# Shaping a nanobody against a DUF721 protein

A lone tyrosine is the only aromatic residue in a mostly helical site on this target, a DUF721 domain-containing protein from Cryptobacteroides. Around it lie small residues, hydrophobic side chains and a scattering of polar and charged groups.

Target sequence: MKMSKIIDRADAVQMDHLVKGFIREMQIAAGLDSQLVREAWDKASGAGAYTLGCSYRNGRLYVSISTSVQRSRLLLQKRSIMNEINRILSYDSLFTGKADGTPPVTDIIMK

Starting nanobody: QVQLQESGGGLVQPGGSLRLSCAASGTTFSSYQMGWYRQAPGKERELVASITYAGVILYAESVEGRFTISRDNVKNTLYLQMNSLKPEDTAMYYCRDFTTNSWGQGTQVTVSS

The predicted pose of the binder on its target:
Amino acid sequence: MKMSKIIDRADAVQMDHLVKGFIREMQIAAGLDSQLVREAWDKASGAGAYTLGCSYRNGRLYVSISTSVQRSRLLLQKRSIMNEINRILSYDSLFTGKADGTPPVTDIIMK
Amino acid sequence: QVQLQESGGGLVQPGGSLRLSCAASGTTFSSYQMGWYRQAPGKERELVASITYAGVILYAESVEGRFTISRDNVKNTLYLQMNSLKPEDTAMYYCRDFTTNSWGQGTQVTVSS
């Protein structure tokens, strides 16, 4: 086996490990970001006790609210809640979803 | 640490009004969420009203339209204005700082003729 082929095979194995490691790191970071967004929702809305589910993807926050009355009250305050969530996330050193000039949460879907 | 002290409870007739106050001390009044809870004898403590730093307000359905929560960040004080009081509102009322999970000692509200 030529030295160049040995080096190429070792490089390919290292590249595969780097790619898998990168994918795992991205999944961990996305999970942490989703948790931080969920925590920011609780702080900004005060509706943790009424929140049945909360998920975040593609700049949208999806929340499930236990009663229609509380959902209606939260919908009326949607802009204030979203602004506060983005303020909280902008100061969070662990949040990785920060983009240049783009707020992390651009819409809240309440169901 | 935040220290909370409730006041303004008392005995009042049905249909009457009371204003509860909760003075916060020990740190800057900057909690993300403050609230009022109540506990009647033999019942679990329930959330009555809450207000966030952003000004988002929620009420229990049983007090909607009758109670008003507010905060004064200059005086570091949380308020609960209670109007059209009913015997069912009789309870010990507690102030809570959700950020530190601190509670006051409570103030008794009794609605009776």
């Amino acid at each position: 086996m030529k030295m160049s082929k040995i080096i190429d095979r070792a490089d390919a194995v290292q590249m595969d490990h780097l790619v898998k490691g990168f994918i795992r790191e991205m999944q961990i970071a996305a999970g942490l970001d989703s948790q931080l967004v969920r925590e920011a929702w609780d702080k900004a809305s005060g509706a943790g006790a009424y929140t049945l589910g909360c998920s975040y993807r593609n700049g949208r926050l999806y929340v499930s609210i236990s009663t229609s009355v509380q959902r209606s009250r939260l919908l009326l305050q949607k802009r204030s809640i979203m602004n506060e969530i983005n303020r909280i996330l902008s100061y969070d050193s662990l949040f990785t979803g920060k983009a240049d000039g783009t707020p992390p949460v651009t819409d809240i879907i309440m169901k | 640490q935040v220290q909370l002290q409730e006041s303004g409870g008392g005995l009042v007739q049905p249909g009457g009004s009371l204003r509860l106050s909760c003075a916060a001390s020990g740190t800057t009044f900057s909690s993300y969420q403050m609230g009022w809870y109540r506990q009647a004898p033999g019942k679990e403590r329930e959330l009555v009203a809450s207000i966030t730093y952003a000004g988002v307000i929620l009420y229990a359905e049983s007090v909607e339209g009758r109670f008003t929560i507010s905060r004064d960040n200059v005086k570091n004080t949380l308020y609960l204005q209670m109007n059209s009081l009913k015997p069912e509102d009789t309870a010990m009322y507690y102030c809570r700082d959700f950020t530190t999970n601190s509670w006051g000692q409570g103030t008794q509200v009794t609605v009776s003729s």

The structures and outcomes here are all predictions, with no affinity measurement behind them. Residues are numbered sequentially along each chain, without an antibody numbering scheme.

Initially, the binder's CDR2 makes most of the contacts, helped by Tyr32 and Gln33 in CDR1 and a salt bridge from framework Glu64 to target Arg73. Each design modifies the working design, the best so far, and is compared with it. Swaps carry forward only when they improve on it.

## 1. Ile57 and Leu58

Swapping binder Ile57 to Leu and Leu58 to Lys is computed to be strongly unfavorable. Ile57 originally hydrogen-bonds through its backbone to target Gln77, while Leu58 rests against target Ala47, Tyr50 and Leu74. The variant has no reliable pose. A charge may suit that hydrophobic patch poorly, though either swap could be responsible.

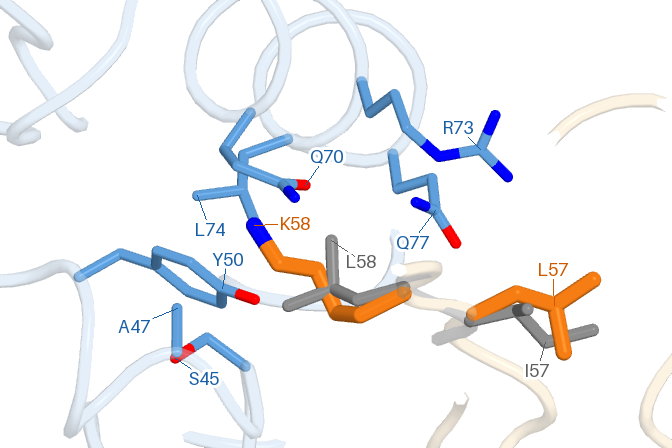
Ile57 to Leu and Leu58 to Lys, overlaid on the earlier pose near target Tyr50, Leu74 and Gln77, with old side chains gray, new ones orange and target residues blue. The close-ups each come from a single predicted structure, whose polar contacts are dashed; only those that persist from model to model count as bonds in the text.

## 2. Tyr32, Thr52 and Gly55

With Tyr32 to Met, Thr52 to Ala and Gly55 to Ile, the binder underperforms badly in silico. In the working design, Tyr32 leans on target Lys43, Thr52 hydrogen-bonds to the target's Ala44 backbone, and Gly55 grazes target Gln77. The swaps remove a ring and a hydroxyl and add bulk at a glycine, but without a trustworthy pose their effects remain unresolved.

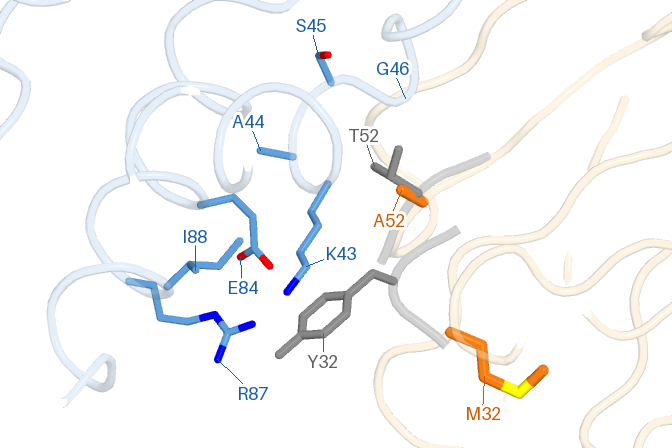
Thr52 to Ala and Tyr32 to Met, overlaid on the earlier pose beside target Lys43, Ala44 and Ser45.

## 3. Leu58 and Tyr59

Changing Leu58 to Asn and Tyr59 to Leu is inferior by the score. Asn58 trades hydrophobic packing for hydrogen bonds to the backbone of target Ser45 and Gly46, while binder Gln33 loses its own bond to Gly46. Tyr59 lay against target Arg73 and made a backbone hydrogen bond to target Gln70; Leu59 makes one to Arg73 instead. The new polar contacts apparently fail to repay what is lost.

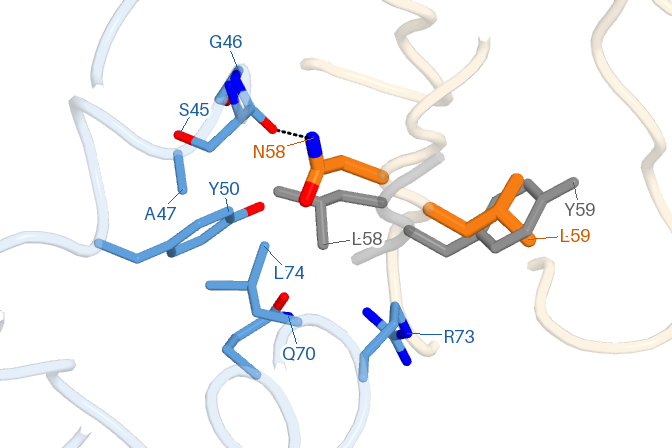
Leu58 to Asn and Tyr59 to Leu, with target Ser45, Gly46, Tyr50 and Arg73.

## 4. Thr52, Val56 and Tyr59

The combination of Thr52 to Ser, Val56 to Thr and Tyr59 to Arg is far inferior by the score. No dependable pose emerges. Val56 normally nestles against target Ser45, Gln77 and Ile81, where threonine would add polarity, and Arg59 would bring like charge beside target Arg73. Either is a plausible liability.

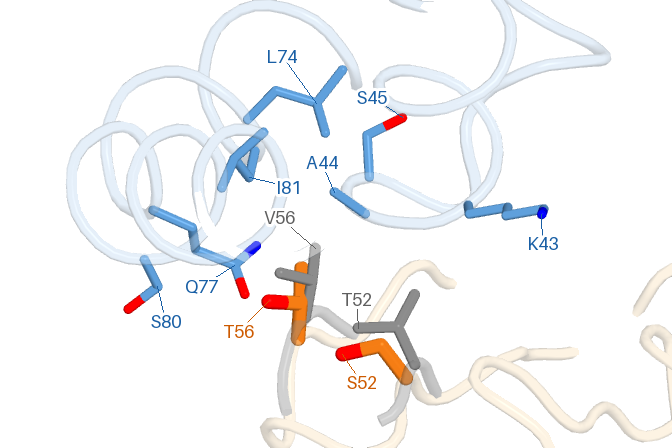
Val56 to Thr and Thr52 to Ser, overlaid on the earlier pose near target Ala44, Ser45, Gln77 and Ile81.

## 5. Tyr53

Tyr53 to His is computed to be about neutral, so it is not kept. Both rings only brush target Glu84 and Arg87, which may explain the indifference. Binder Tyr32 picks up contact with target Ile88, without evident benefit.

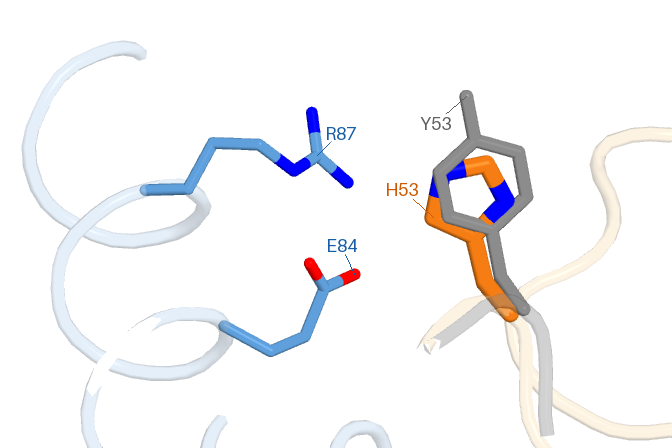
Tyr53 to His beside target Glu84 and Arg87.

## 6. Ala54

Ala54 to Leu, on its own, underperforms by a wide margin in silico. Alanine's methyl group sits against target Glu84, whereas the leucine variant cannot be placed with confidence. There is probably too little room for the larger side chain.

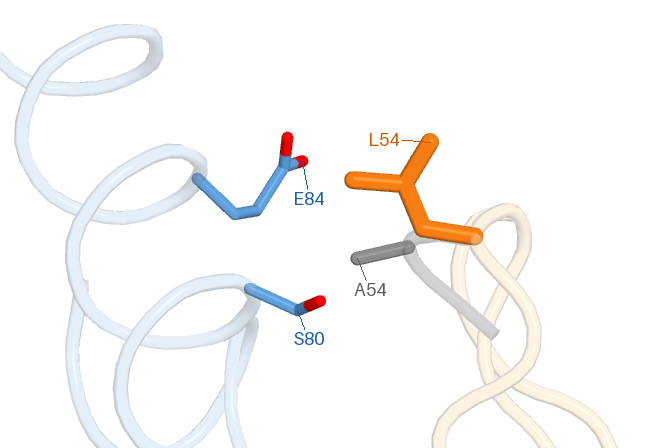
Ala54 to Leu, overlaid on the earlier pose by target Ser80 and Glu84.

## 7. Tyr59

Tyr59 to Phe is computed to be favorable and enters the working design. Like tyrosine, phenylalanine packs against target Arg73 and keeps the backbone hydrogen bond to target Gln70. The hydroxyl seems dispensable, although these unchanged contacts do not explain the gain.

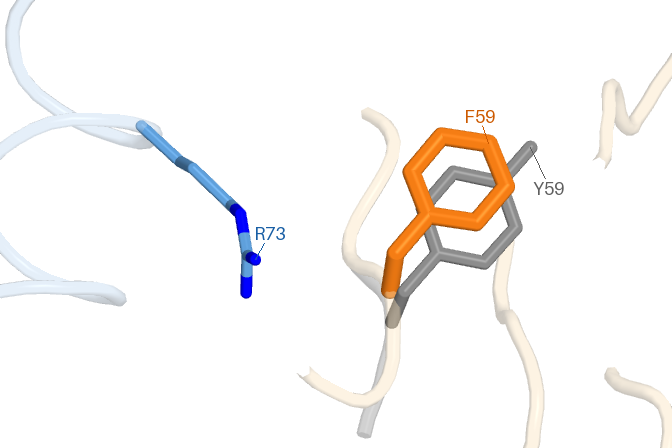
Tyr59 to Phe against target Arg73.

## 8. Gln33, Leu58 and Phe59

Together, Gln33 to Arg, Leu58 to Asp and Phe59 to Tyr are computed to be highly unfavorable. Beforehand, Gln33 bonds to the target's Gly46 backbone, and Leu58 touches target Ala47, Tyr50, Arg73 and Leu74; afterward, the pose is uncertain. Tyr59 supported a pose earlier, so suspicion falls on the new charges, especially a carboxylate facing the hydrophobic patch.

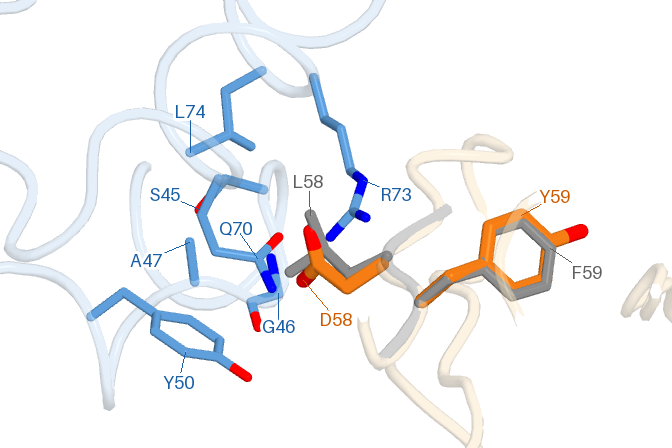
Leu58 to Asp and Phe59 to Tyr, overlaid on the earlier pose near target Ala47, Tyr50, Arg73 and Leu74.

## 9. Tyr32, Val56 and Ile57

A binder carrying Tyr32 to Asp, Val56 to Phe and Ile57 to Gln underperforms severely in silico. The former contacts with target Lys43, Ser45, Gln77 and Ile81 give way to an unreliable model. Aspartate could in principle pair with Lys43, but it sacrifices the ring, and phenylalanine may overfill valine's space.

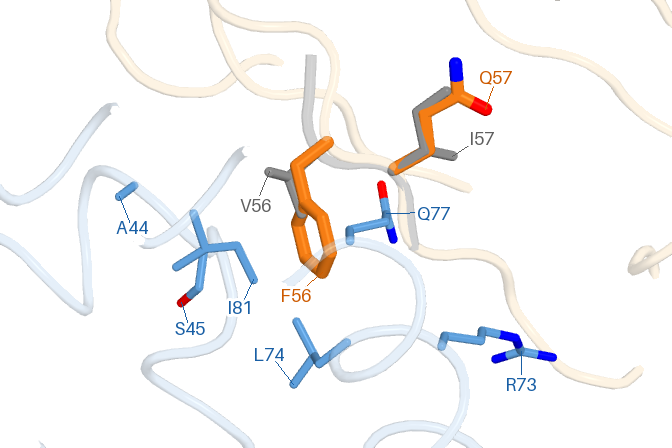
Val56 to Phe and Ile57 to Gln, overlaid on the earlier pose by target Ser45, Gln77 and Ile81.

## 10. Ala54, Leu58 and Phe59

Ala54 to Val, Leu58 to Ile and Phe59 to Tyr give a design much inferior by the score. Val54 still meets target Glu84, and Tyr59 keeps phenylalanine's contacts. Ile58 retains target Ala47 and Tyr50 but no longer reaches Arg73 or Leu74. Shape may therefore matter alongside hydrophobicity, though the bulkier residue at 54 and the restored tyrosine could share the cost.

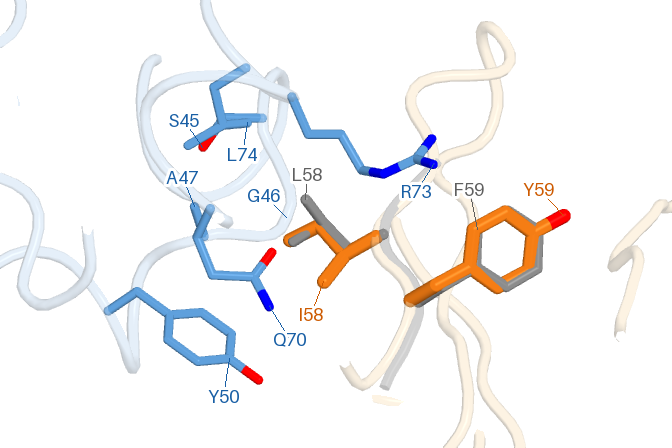
Leu58 to Ile and Phe59 to Tyr, with target Ala47, Tyr50, Arg73 and Leu74.

## 11. Gln33 and Phe59

Pairing Gln33 to Val with Phe59 to Trp outperforms the working design in silico, and both swaps are kept. Val33 gives up the hydrogen bond to target Gly46 but packs against it and target Lys43. Trp59 retains the earlier contacts and adds a backbone hydrogen bond to target Arg73, whose flat, charged group suits a broad ring. Elsewhere, binder Tyr32 reaches target Ile88, and binder Thr52 loses its bond to target Ala44. Neither swap can be credited alone.

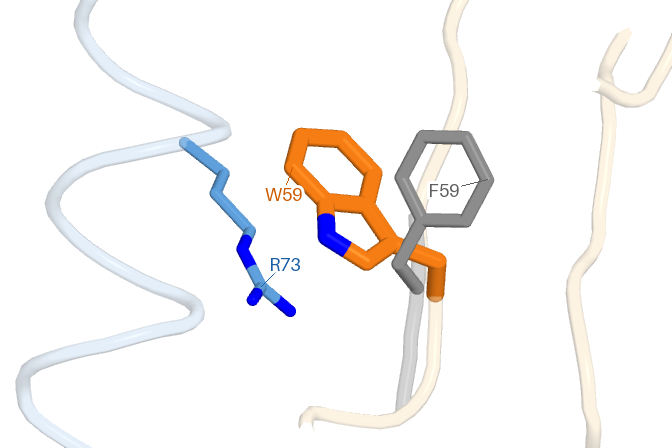
Phe59 to Trp against target Arg73.

## 12. Tyr32

The single swap Tyr32 to Gln is computed to be markedly unfavorable. Tyrosine spans target Lys43 and Ile88, while glutamine touches only Lys43. A slender polar side chain seems a poor substitute for a ring lying against those hydrocarbon surfaces.

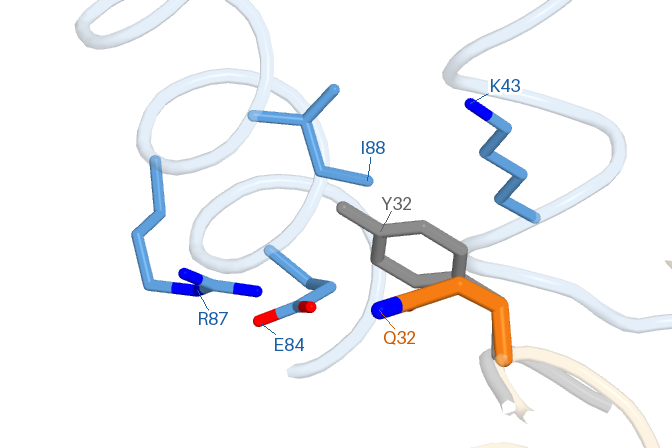
Tyr32 to Gln near target Lys43 and Ile88.

## 13. Val56, Leu58 and Trp59

Introducing Val56 to Thr, Leu58 to Arg and Trp59 to Glu proves far inferior by the score. These positions previously covered target Ile81, Leu74 and Arg73, among others, and no credible pose remains. Any attraction between Glu59 and Arg73 apparently cannot offset making this whole stretch more polar.

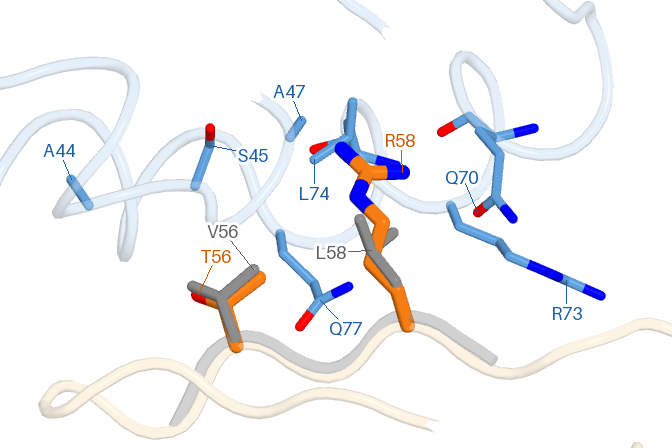
Leu58 to Arg and Val56 to Thr, overlaid on the earlier pose near target Ala47, Leu74 and Gln77.

## 14. Thr52, Gly55 and Val56

Thr52 to His, Gly55 to Asn and Val56 to Lys underperform heavily in silico. Thr52 had fitted against target Ala44 and Ser45, Gly55 had skimmed target Gln77, and Val56 had reached target Ile81. The variant's placement is uncertain, perhaps because larger, polar or charged groups crowd the spaces at 52 and 56.

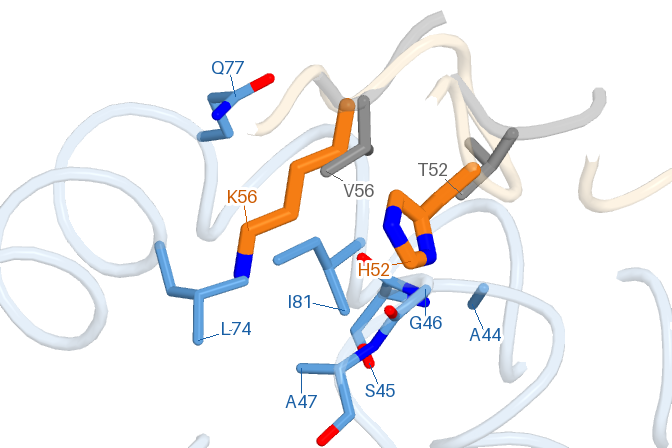
Val56 to Lys and Thr52 to His, overlaid on the earlier pose by target Ala44, Ser45 and Ile81.

## 15. Tyr53, Gly55 and Phe98

With Tyr53 to His, Gly55 to Asp and Phe98 to His, the binder is superior by the score and becomes the working design. His53 turns a glancing contact into hydrogen bonds with target Glu84 and Arg87, fitting for a ring that can both donate and accept. Binder Thr52 regains its bond to target Ala44. Asp55, like glycine, hardly meets target Gln77, and CDR3 position 98 has no lasting target contact either way. Since His53 alone was neutral in design 5, any benefit from it probably depends on the other swaps now present.

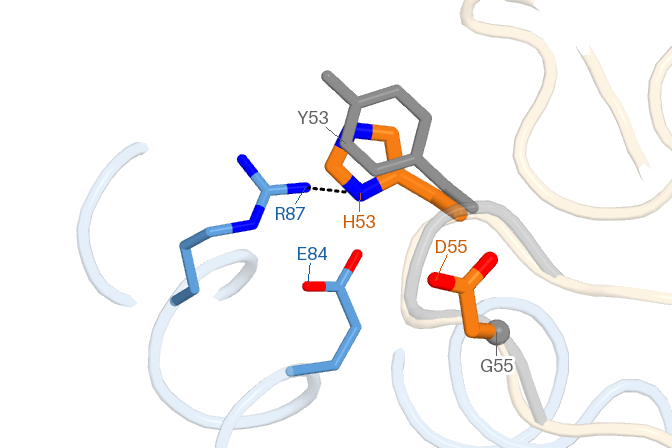
Tyr53 to His and Gly55 to Asp, with target Glu84 and Arg87.

## 16. Tyr32

By the score, Tyr32 to Ser is greatly inferior. Serine holds neither target Lys43 nor Ile88. Binder Val33 also loses target Gly46, and binder His53 loses its bond to target Glu84, suggesting that the tyrosine helps seat its neighbors.

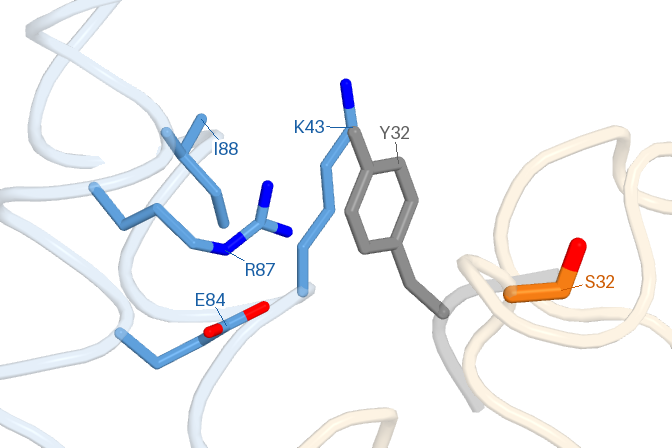
Tyr32 to Ser near target Lys43, Glu84 and Ile88.

## 17. Val33 and Val56

Val33 to Ile with Val56 to Phe is computed to be sharply unfavorable. The valines had fitted against target Lys43 and Gly46, and against Ser45, Gln77 and Ile81, respectively; their replacements yield no convincing pose. Both swaps stay hydrophobic, so excess size at one or both positions is the likely problem.

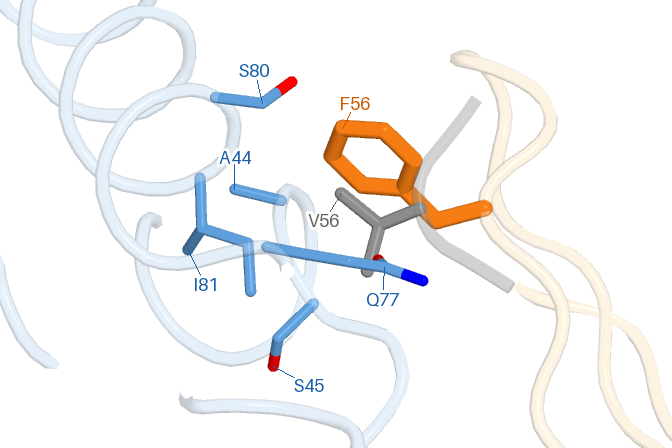
Val56 to Phe, overlaid on the earlier pose among target Ser45, Gln77 and Ile81.

## What the target wants

Design 15 is the best overall, far superior to the start by the score and with a confidently modelled interface. Its new residues are Val33, His53, Asp55, Trp59 and His98.

Final nanobody: QVQLQESGGGLVQPGGSLRLSCAASGTTFSSYVMGWYRQAPGKERELVASITHADVILWAESVEGRFTISRDNVKNTLYLQMNSLKPEDTAMYYCRDHTTNSWGQGTQVTVSS

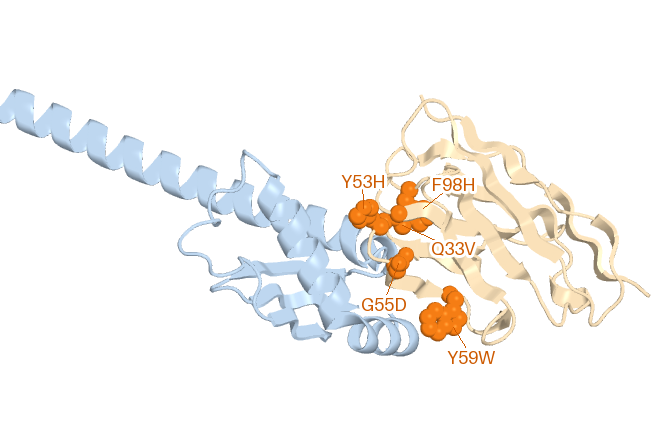
The final complex, with the target pale blue, the binder pale orange and side chains that differ from the start shown as orange spheres.

The predictions favor a closely fitted CDR2 with aromatic rings at either side of the interface: binder Tyr32 across target Lys43 and Ile88, and Trp59 against target Arg73. Between them, they favor a small Ala54 at target Glu84, compact Val56 at target Ile81, and Leu58 on target Ala47, Tyr50 and Leu74. Binder Val33 covers target Gly46, and framework Leu47 also meets target Tyr50.

The modelled polar anchors are binder Thr52 to the target's Ala44 backbone, His53 to target Glu84 and Arg87, Glu64 to target Arg73, and the backbone bonds of binder positions 57 and 59.

The predictions argue most directly against replacing Tyr32 with a smaller polar residue or enlarging Ala54. From combined swaps, and so less certainly, they also disfavor bulk or polarity at 56, polar or charged residues at 58, and losing the ring at 59.